# Exploring a minibinder against a DUF6746 family protein

Our target was a DUF6746 family protein.

Target sequence: MPRSLLALALSTAVWTAPALADEDRPQHFDAIEPKSLQEALSYFTVYSEALEALLDKDQLSGADMTRIHEMSYTLENALGKMRDELANTAEALEAVHLASERVDEDTVRRQGTAFLKAARQFSK

Starting binder sequence: MEEEEEKKKILEKLQKEFEEKKEEIEEKKDELSEEELEDIFWEFEIEQMRRYLQNGFEEELKEFLKEFEKFREEILQ

Predicted starting complex, target first:
Amino acid sequence: MPRSLLALALSTAVWTAPALADEDRPQHFDAIEPKSLQEALSYFTVYSEALEALLDKDQLSGADMTRIHEMSYTLENALGKMRDELANTAEALEAVHLASERVDEDTVRRQGTAFLKAARQFSK
Amino acid sequence: MEEEEEKKKILEKLQKEFEEKKEEIEEKKDELSEEELEDIFWEFEIEQMRRYLQNGFEEELKEFLKEFEKFREEILQ
């Protein structure tokens, strides 16, 4: 039997949670979830800079430790998205490789374009 | 008290800059390539995030990022 949530969950699932899921009992506000490679790289860049500024201090206050704790969730989310997008990029390159062997120009162009878009973002 | 009022003014300025940037991009989007738009989005997002974090506007930053991504999707479709 097809699952109804699978049939209807084509949109972004992170914010389409049911009304009951707005339960206000999480331990803290959710970390920022990047929706694209570009977002993941921007979050990674800026939150790494903020972490560096905190680590440059002679001592870390309790408030500093709380900020680091919360930032680490966002950094973890960014890294996870980057890892997933790197895997997707590798798949696109493999598809280019195989399609070139069978002279499938349409696939080479489509997957090659996807690969190059990701490659440009990773090279920033 | 004065620190709280100064932070409110800084936040209002950041929010106003976003609205002005949206207008600028809307006016120029047909003259810019996708790559140029992506570079503009990257530079603006990075600088806004730095300023939000530097001022302790962590919850407001979450709202900015949601609205910024919505706008970016609108422009790049």
């Amino acid at each position: 039997m097809p699952r109804s949530l699978l049939a209807l969950a084509l949109s972004t699932a992170v914010w389409t949670a049911p009304a009951l899921a707005d339960e206000d009992r999480p331990q803290h506000f959710d970390a920022i979830e990047p929706k694209s490679l570009q977002e993941a790289l921007s979050y990674f860049t800026v939150y790494s800079e903020a972490l560096e500024a905190l680590l440059d201090k002679d001592q870390l206050s309790g408030a500093d430790m709380t900020r680091i704790h919360e930032m680490s969730y966002t950094l973890e989310n960014a890294l996870g998205k980057m890892r997933d997008e790197l895997a997707n990029t590798a798949e696109a390159l493999e598809a280019v490789h195989l399609a070139s062997e069978r002279v499938d120009e349409d696939t080479v162009r489509r997957q090659g374009t996807a690969f190059l878009k990701a490659a440009r973002q990773f090279s920033k | 008290m004065e620190e709280e009022e100064e932070k409110k003014k800084i936040l209002e300025k950041l929010q106003k800059e976003f609205e002005e940037k949206k207008e600028e991009i809307e006016e120029k989007k047909d003259e810019l390539s996708e790559e140029e738009l992506e570079d503009i989005f990257w530079e603006f997002e990075i600088e806004q995030m730095r300023r939000y974090l530097q001022n302790g506007f962590e919850e407001e930053l979450k709202e900015f990022l949601k609205e910024f991504e919505k706008f970016r999707e609108e422009i790049l479709q």

Every structure here was computed, and every outcome was inferred from those predictions, with no binding measured.

## 1. L53F

We began on the binder's helix 2 with L53F, where leucine rested against target Y47. The variant ranked lower than the starting design, which remained our template, the best design so far. The binder could no longer be placed reliably, perhaps because a rigid ring fitted poorly beside that tyrosine.

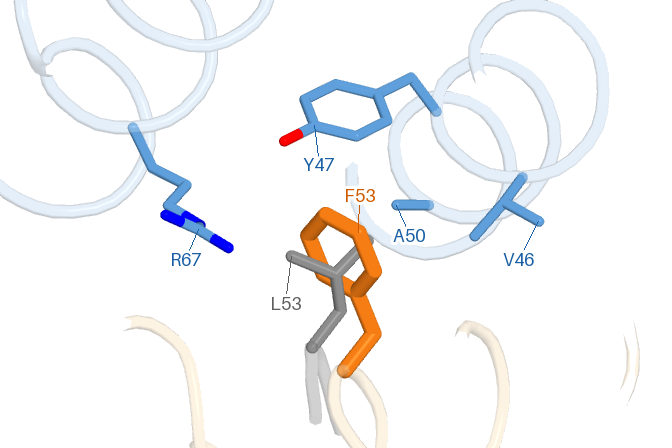
L53F near target V46, Y47 and R67, with the old side chain in gray, the new one in orange and target residues in blue. Only one of the repeated predictions is pictured each time, with dashes for its possible hydrogen bonds; some don't hold up in repeat predictions, and the text doesn't count them.

## 2. W42D+K62E

In W42D+K62E, the original tryptophan lay against target Q38, L41, S42 and K124, while the lysine, on helix 3, touched target I32 and hydrogen-bonded to the D30 backbone. This pair ranked far lower. No dependable complex emerged. Lost packing and added negative charge were both plausible causes, and the substitutions were not tested separately.

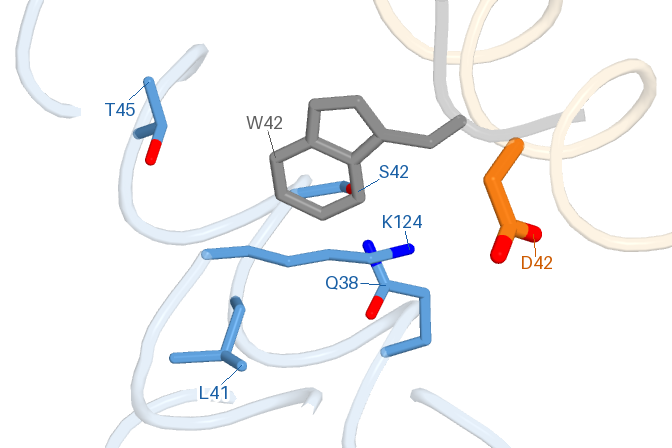
W42D among target Q38, L41, S42 and K124.

## 3. E35V

What about E35V, on helix 2? The glutamate leaned on target R120 and formed a salt bridge with it. The ranking hardly moved, and the template stayed. Valine still touched the arginine, suggesting that this salt bridge was dispensable, perhaps because the binder had other acids nearby.

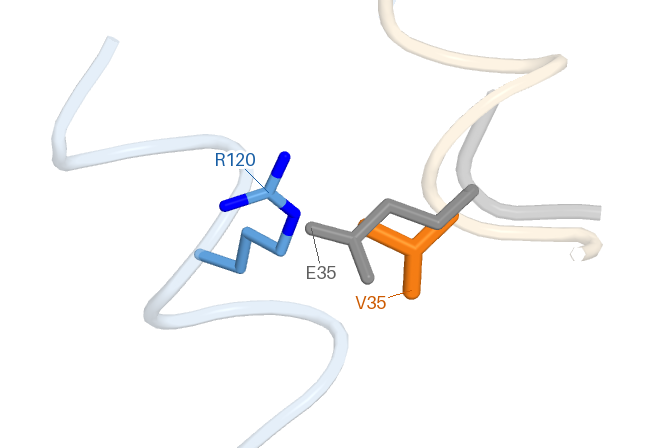
E35V beside target R120.

## 4. E38G+L65I

Next came E38G+L65I. The helix 2 glutamate paired with target K117 and R120, and the helix 3 leucine sat against target I32 and Y43. The variant ranked about level with the template and was not kept.

Glycine only grazed target K124, as isoleucine did target E39 and Y43. Binder E35 also lost its salt bridge, and binder W42 and M49 lost some packing. The contacts did not explain why the ranking held.

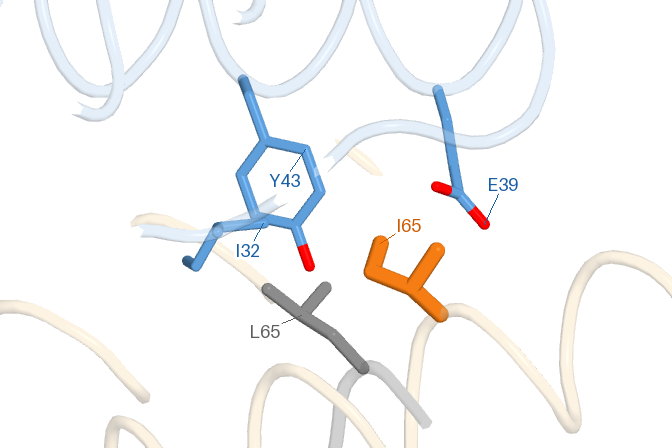
L65I with target I32, E39 and Y43.

## 5. L61H

L61H replaced a helix 3 leucine that just brushed target Y47. The result ranked far lower, with the binder's position left uncertain. So faint a contact hardly accounted for that. Possibly the leucine supported the binder's own helical packing, which a polar histidine could have disturbed.

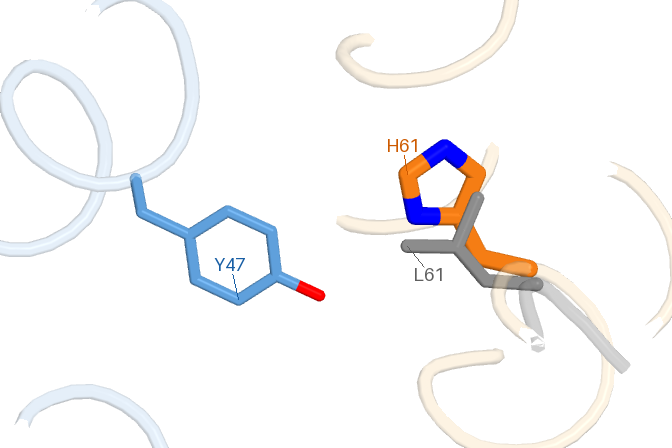
L61H near target Y47, with the variant laid onto the template's pose.

## 6. R50V

Back on helix 2, R50V changed an arginine that lay across target V46 and formed a salt bridge with target E49. It ranked far below the template. No convincing arrangement was predicted. Arginine offered a long nonpolar stem and a charged tip, and a short, neutral valine probably could not replace that combination.

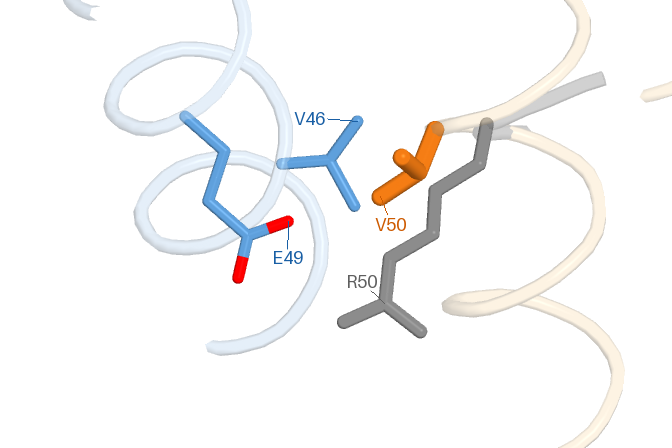
R50V beside target V46 and E49.

## 7. F41Y+L53Y

F41Y+L53Y put two tyrosines on helix 2, where the phenylalanine had skimmed target Q38 and the leucine had met target Y47. This variant ranked lower. Its docking was unresolved. The result fitted the idea that binder position 53 disfavored rings, although F41Y could also have contributed.

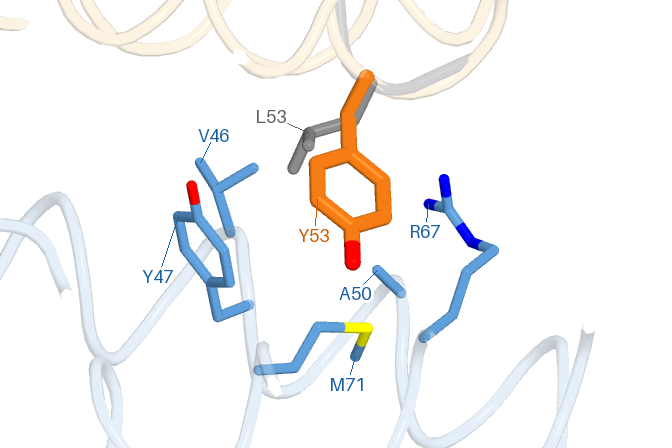
L53Y near target V46, Y47 and R67, with the variant superimposed on the template's pose.

## 8. E34R+D39E

With E34R+D39E, we stayed on helix 2. Binder E34 had paired with target K117, and binder D39 with target R120 and K124. The variant came out lower in the ranking.

Neither new residue held a steady target contact. Binder W42 traded some packing for a hydrogen bond to target S42, and binder E45 approached the like charge of target E39. Arginine may have been repelled by the basic patch, and the longer acid may have been poorly positioned.

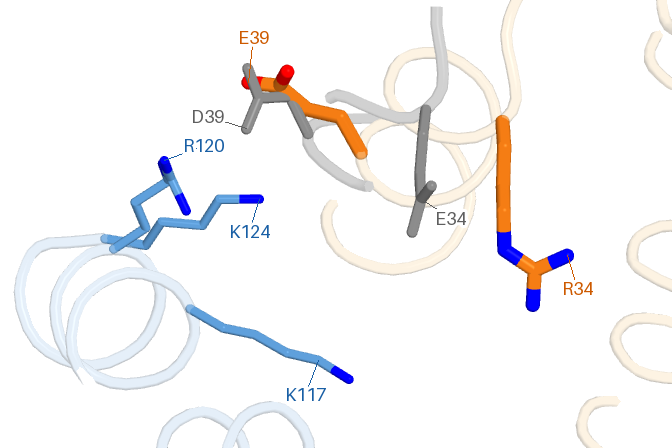
E34R and D39E with target K117, R120 and K124.

## 9. E35D+E69R

E35D+E69R changed two glutamates. The first was paired with target R120, and the second, on helix 3, lay against target E39, another acid. The variant ranked higher and became the template.

Aspartate kept the bridge to target R120. The new arginine formed a salt bridge with target E39, rested on target K35 and hydrogen-bonded to the backbone of target E33. Turning repulsion into attraction was a likely explanation, though neither substitution was tried alone.

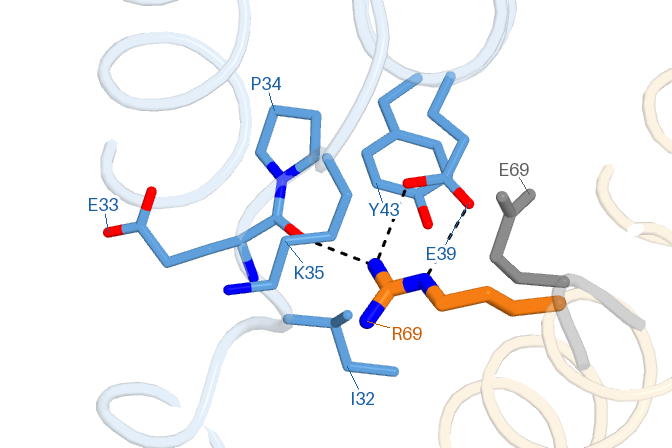
E69R among target E33, K35 and E39.

## 10. E58Q

E58Q swapped an acid for its amide on helix 3, where the glutamate had a salt bridge to target R67. Against the new template, it ranked far lower.

Glutamine still touched that arginine, but the binder shifted. Its K7 approached the like charge of target R67, its D35 lost the bridge to target R120, and its I46 left target V46 and met Y43. The original charge pair may have helped hold the helices in register.

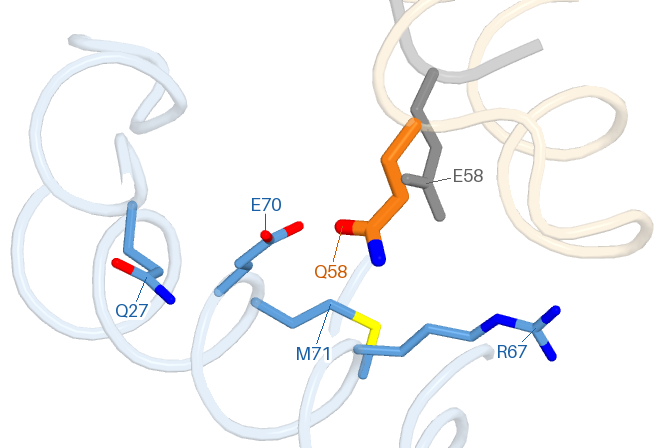
E58Q near target Q27, R67, E70 and M71.

## 11. M49Y

Then we had M49Y, at a helix 2 methionine nestled among target S42, Y43, V46 and Y47. Tyrosine ranked far lower. The prediction gave no trustworthy placement. A flexible methionine could presumably adapt to this surface in a way that a broad, rigid ring could not.

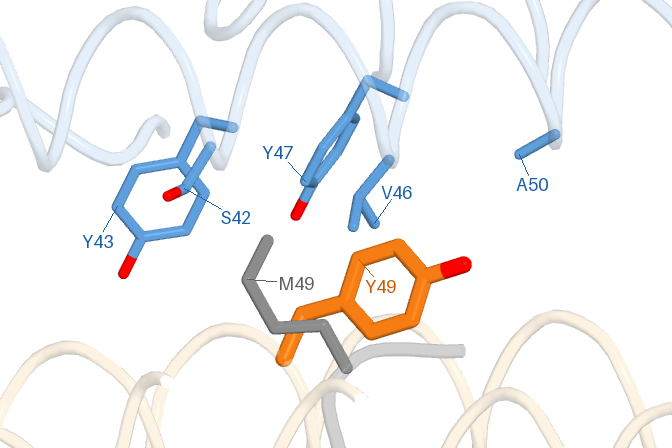
M49Y among target S42, Y43, V46 and Y47.

## 12. D35E+R50Y

In D35E+R50Y, the outgoing aspartate paired with target R120, and the outgoing arginine contacted target V46 and E49. Together the substitutions ranked far lower.

The restored glutamate kept its salt bridge. Tyrosine lay against both of the arginine's partners, but offered target E49 a hydrogen bond in place of a charge pair. As with R50V, losing the positive charge was a plausible cause, although D35E could have shared the blame.

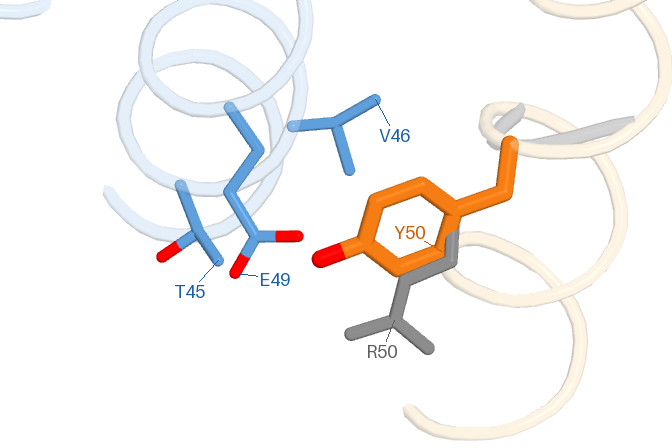
R50Y near target T45, V46 and E49, with the earlier binder laid onto the new pose.

## 13. L53G+R72V

L53G+R72V involved the leucine beside target Y47 and a helix 3 arginine that, in this template, lay against target E39 in a salt bridge. The variant fell far lower in the ranking. With no settled complex to inspect, we could only suspect lost packing, lost charge or glycine's tendency to loosen a helix.

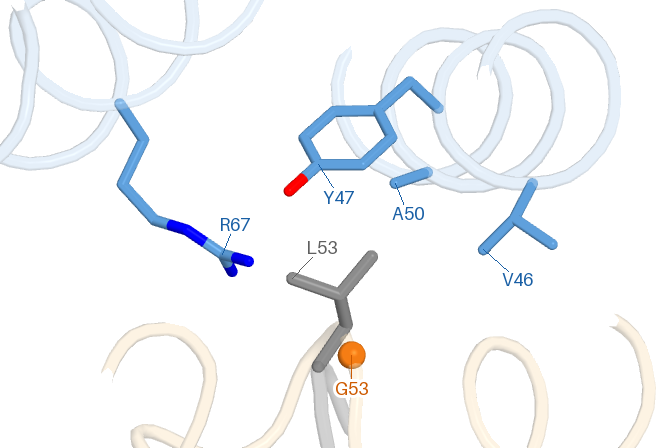
L53G near target V46, Y47 and R67, with the variant overlaid on the template's pose.

## 14. L53A+R72Y

How did L53A+R72Y fare, replacing the same partners of target Y47 and E39? It also ranked far lower, and its docking was again uncertain. Alanine favors helices, so glycine's flexibility could not explain both results. Each variant shortened the leucine and removed the arginine's charge, and either loss might have mattered.

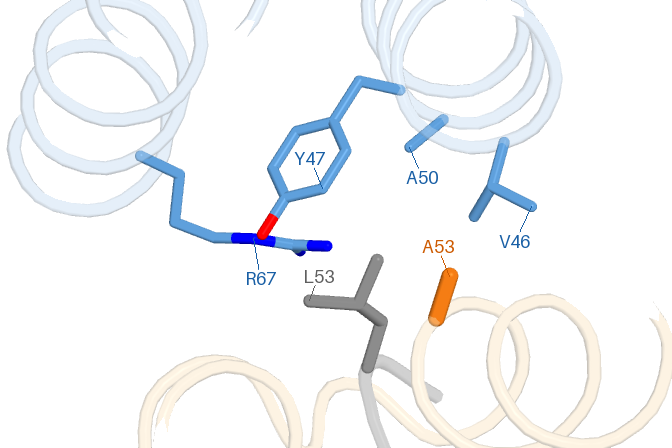
L53A beside target V46, Y47, A50 and R67.

## 15. L65F

L65F returned us to the helix 3 leucine that touched target I32 and Y43. The ranking was essentially unchanged, so the template kept leucine. Phenylalanine met the same partners, while binder R72 lost its salt bridge to target E39. This site apparently had room for a larger hydrophobic group without rewarding it.

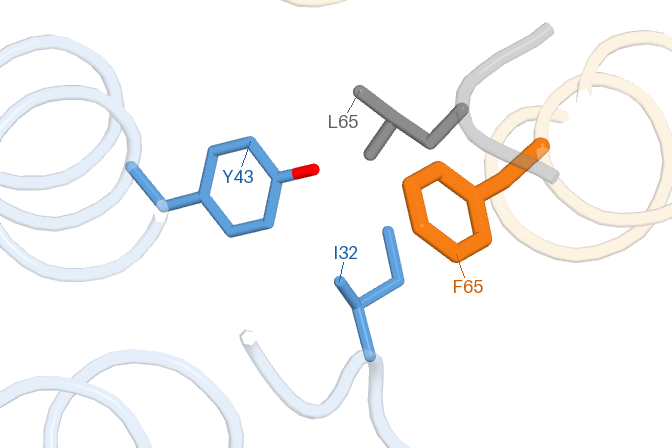
L65F against target I32 and Y43.

## 16. W42Q

W42Q replaced the helix 2 tryptophan, which in this template lay against target L41, S42 and K124. The variant ranked far higher and took over as the template.

Glutamine rested on target Q38 and hydrogen-bonded to target K124, although binder E45 came near the like charge of target E39. This largely polar site may have suited a neutral amide better than a bulky ring. The aspartate tried earlier was shorter and charged, and it had come with K62E.

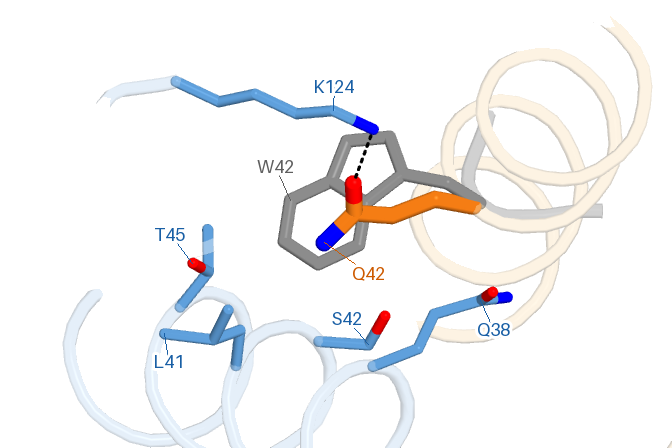
W42Q among target Q38, L41, S42 and K124.

## 17. E43K+E45Q

E43K+E45Q altered two acids on helix 2. Binder E43 had no lasting target contact, while binder E45 hydrogen-bonded to target S42 and sat near target E39. The variant ranked about the same and was not carried forward.

Lysine found no steady partner, and the new glutamine hydrogen-bonded to target Q38 and S42. However, binder E38 and D39 lost their bridges to target K117 and R120, respectively, and binder Q42 stopped packing against target Q38. Gains and losses may have cancelled.

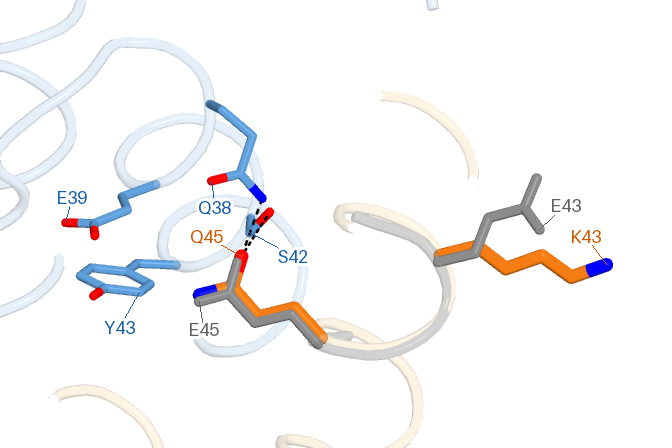
E43K and E45Q with target Q38, E39, S42 and Y43.

## What the target favored

The best design carried E35D+W42Q+E69R and ranked far higher than the start, with a confidently predicted interface.

Final binder sequence: MEEEEEKKKILEKLQKEFEEKKEEIEEKKDELSEDELEDIFQEFEIEQMRRYLQNGFEEELKEFLKEFRKFREEILQ

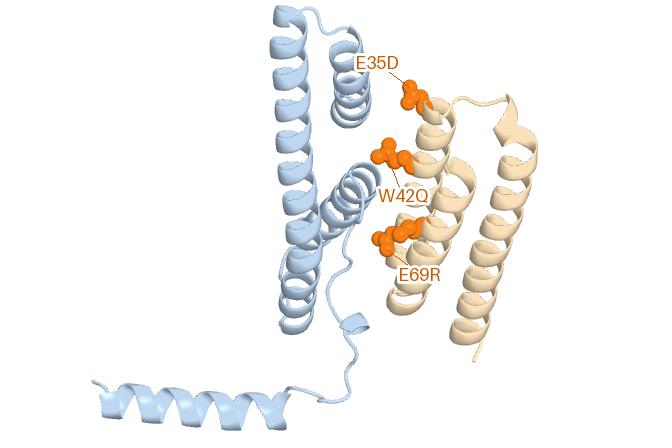
The whole final complex, with the target in pale blue, the binder in pale orange and the side chains changed by E35D+W42Q+E69R as orange spheres.

So what did the predictions favor? At the center, binder I46, M49 and L53 laid nonaromatic, hydrophobic side chains over the target helix bearing Y43, V46 and Y47. Binder position 65, facing target I32 and Y43, accepted several hydrophobic shapes. At binder position 42, glutamine gave the clearest gain from a single substitution, reaching target Q38 and K124.

Around that center, the predictions favored complementary charges. Binder acids at 34, 35, 38 and 39 faced target K117, R120 and K124, though those at 35 and 38 appeared replaceable. Binder R50 paired with target E49, and binder R69 and R72 with target E39. Glutamate was also preferred over glutamine at binder position 58, although its bridge to target R67 was not among the final contacts.

The changes to avoid, by these predictions, were aromatic rings at binder positions 49 and 53, histidine at 61, and loss of charge at 50 or 58. On the less direct evidence of paired substitutions, they also disfavored shrinking L53 while removing R72, putting acids at 42 and 62, and combining E34R with D39E.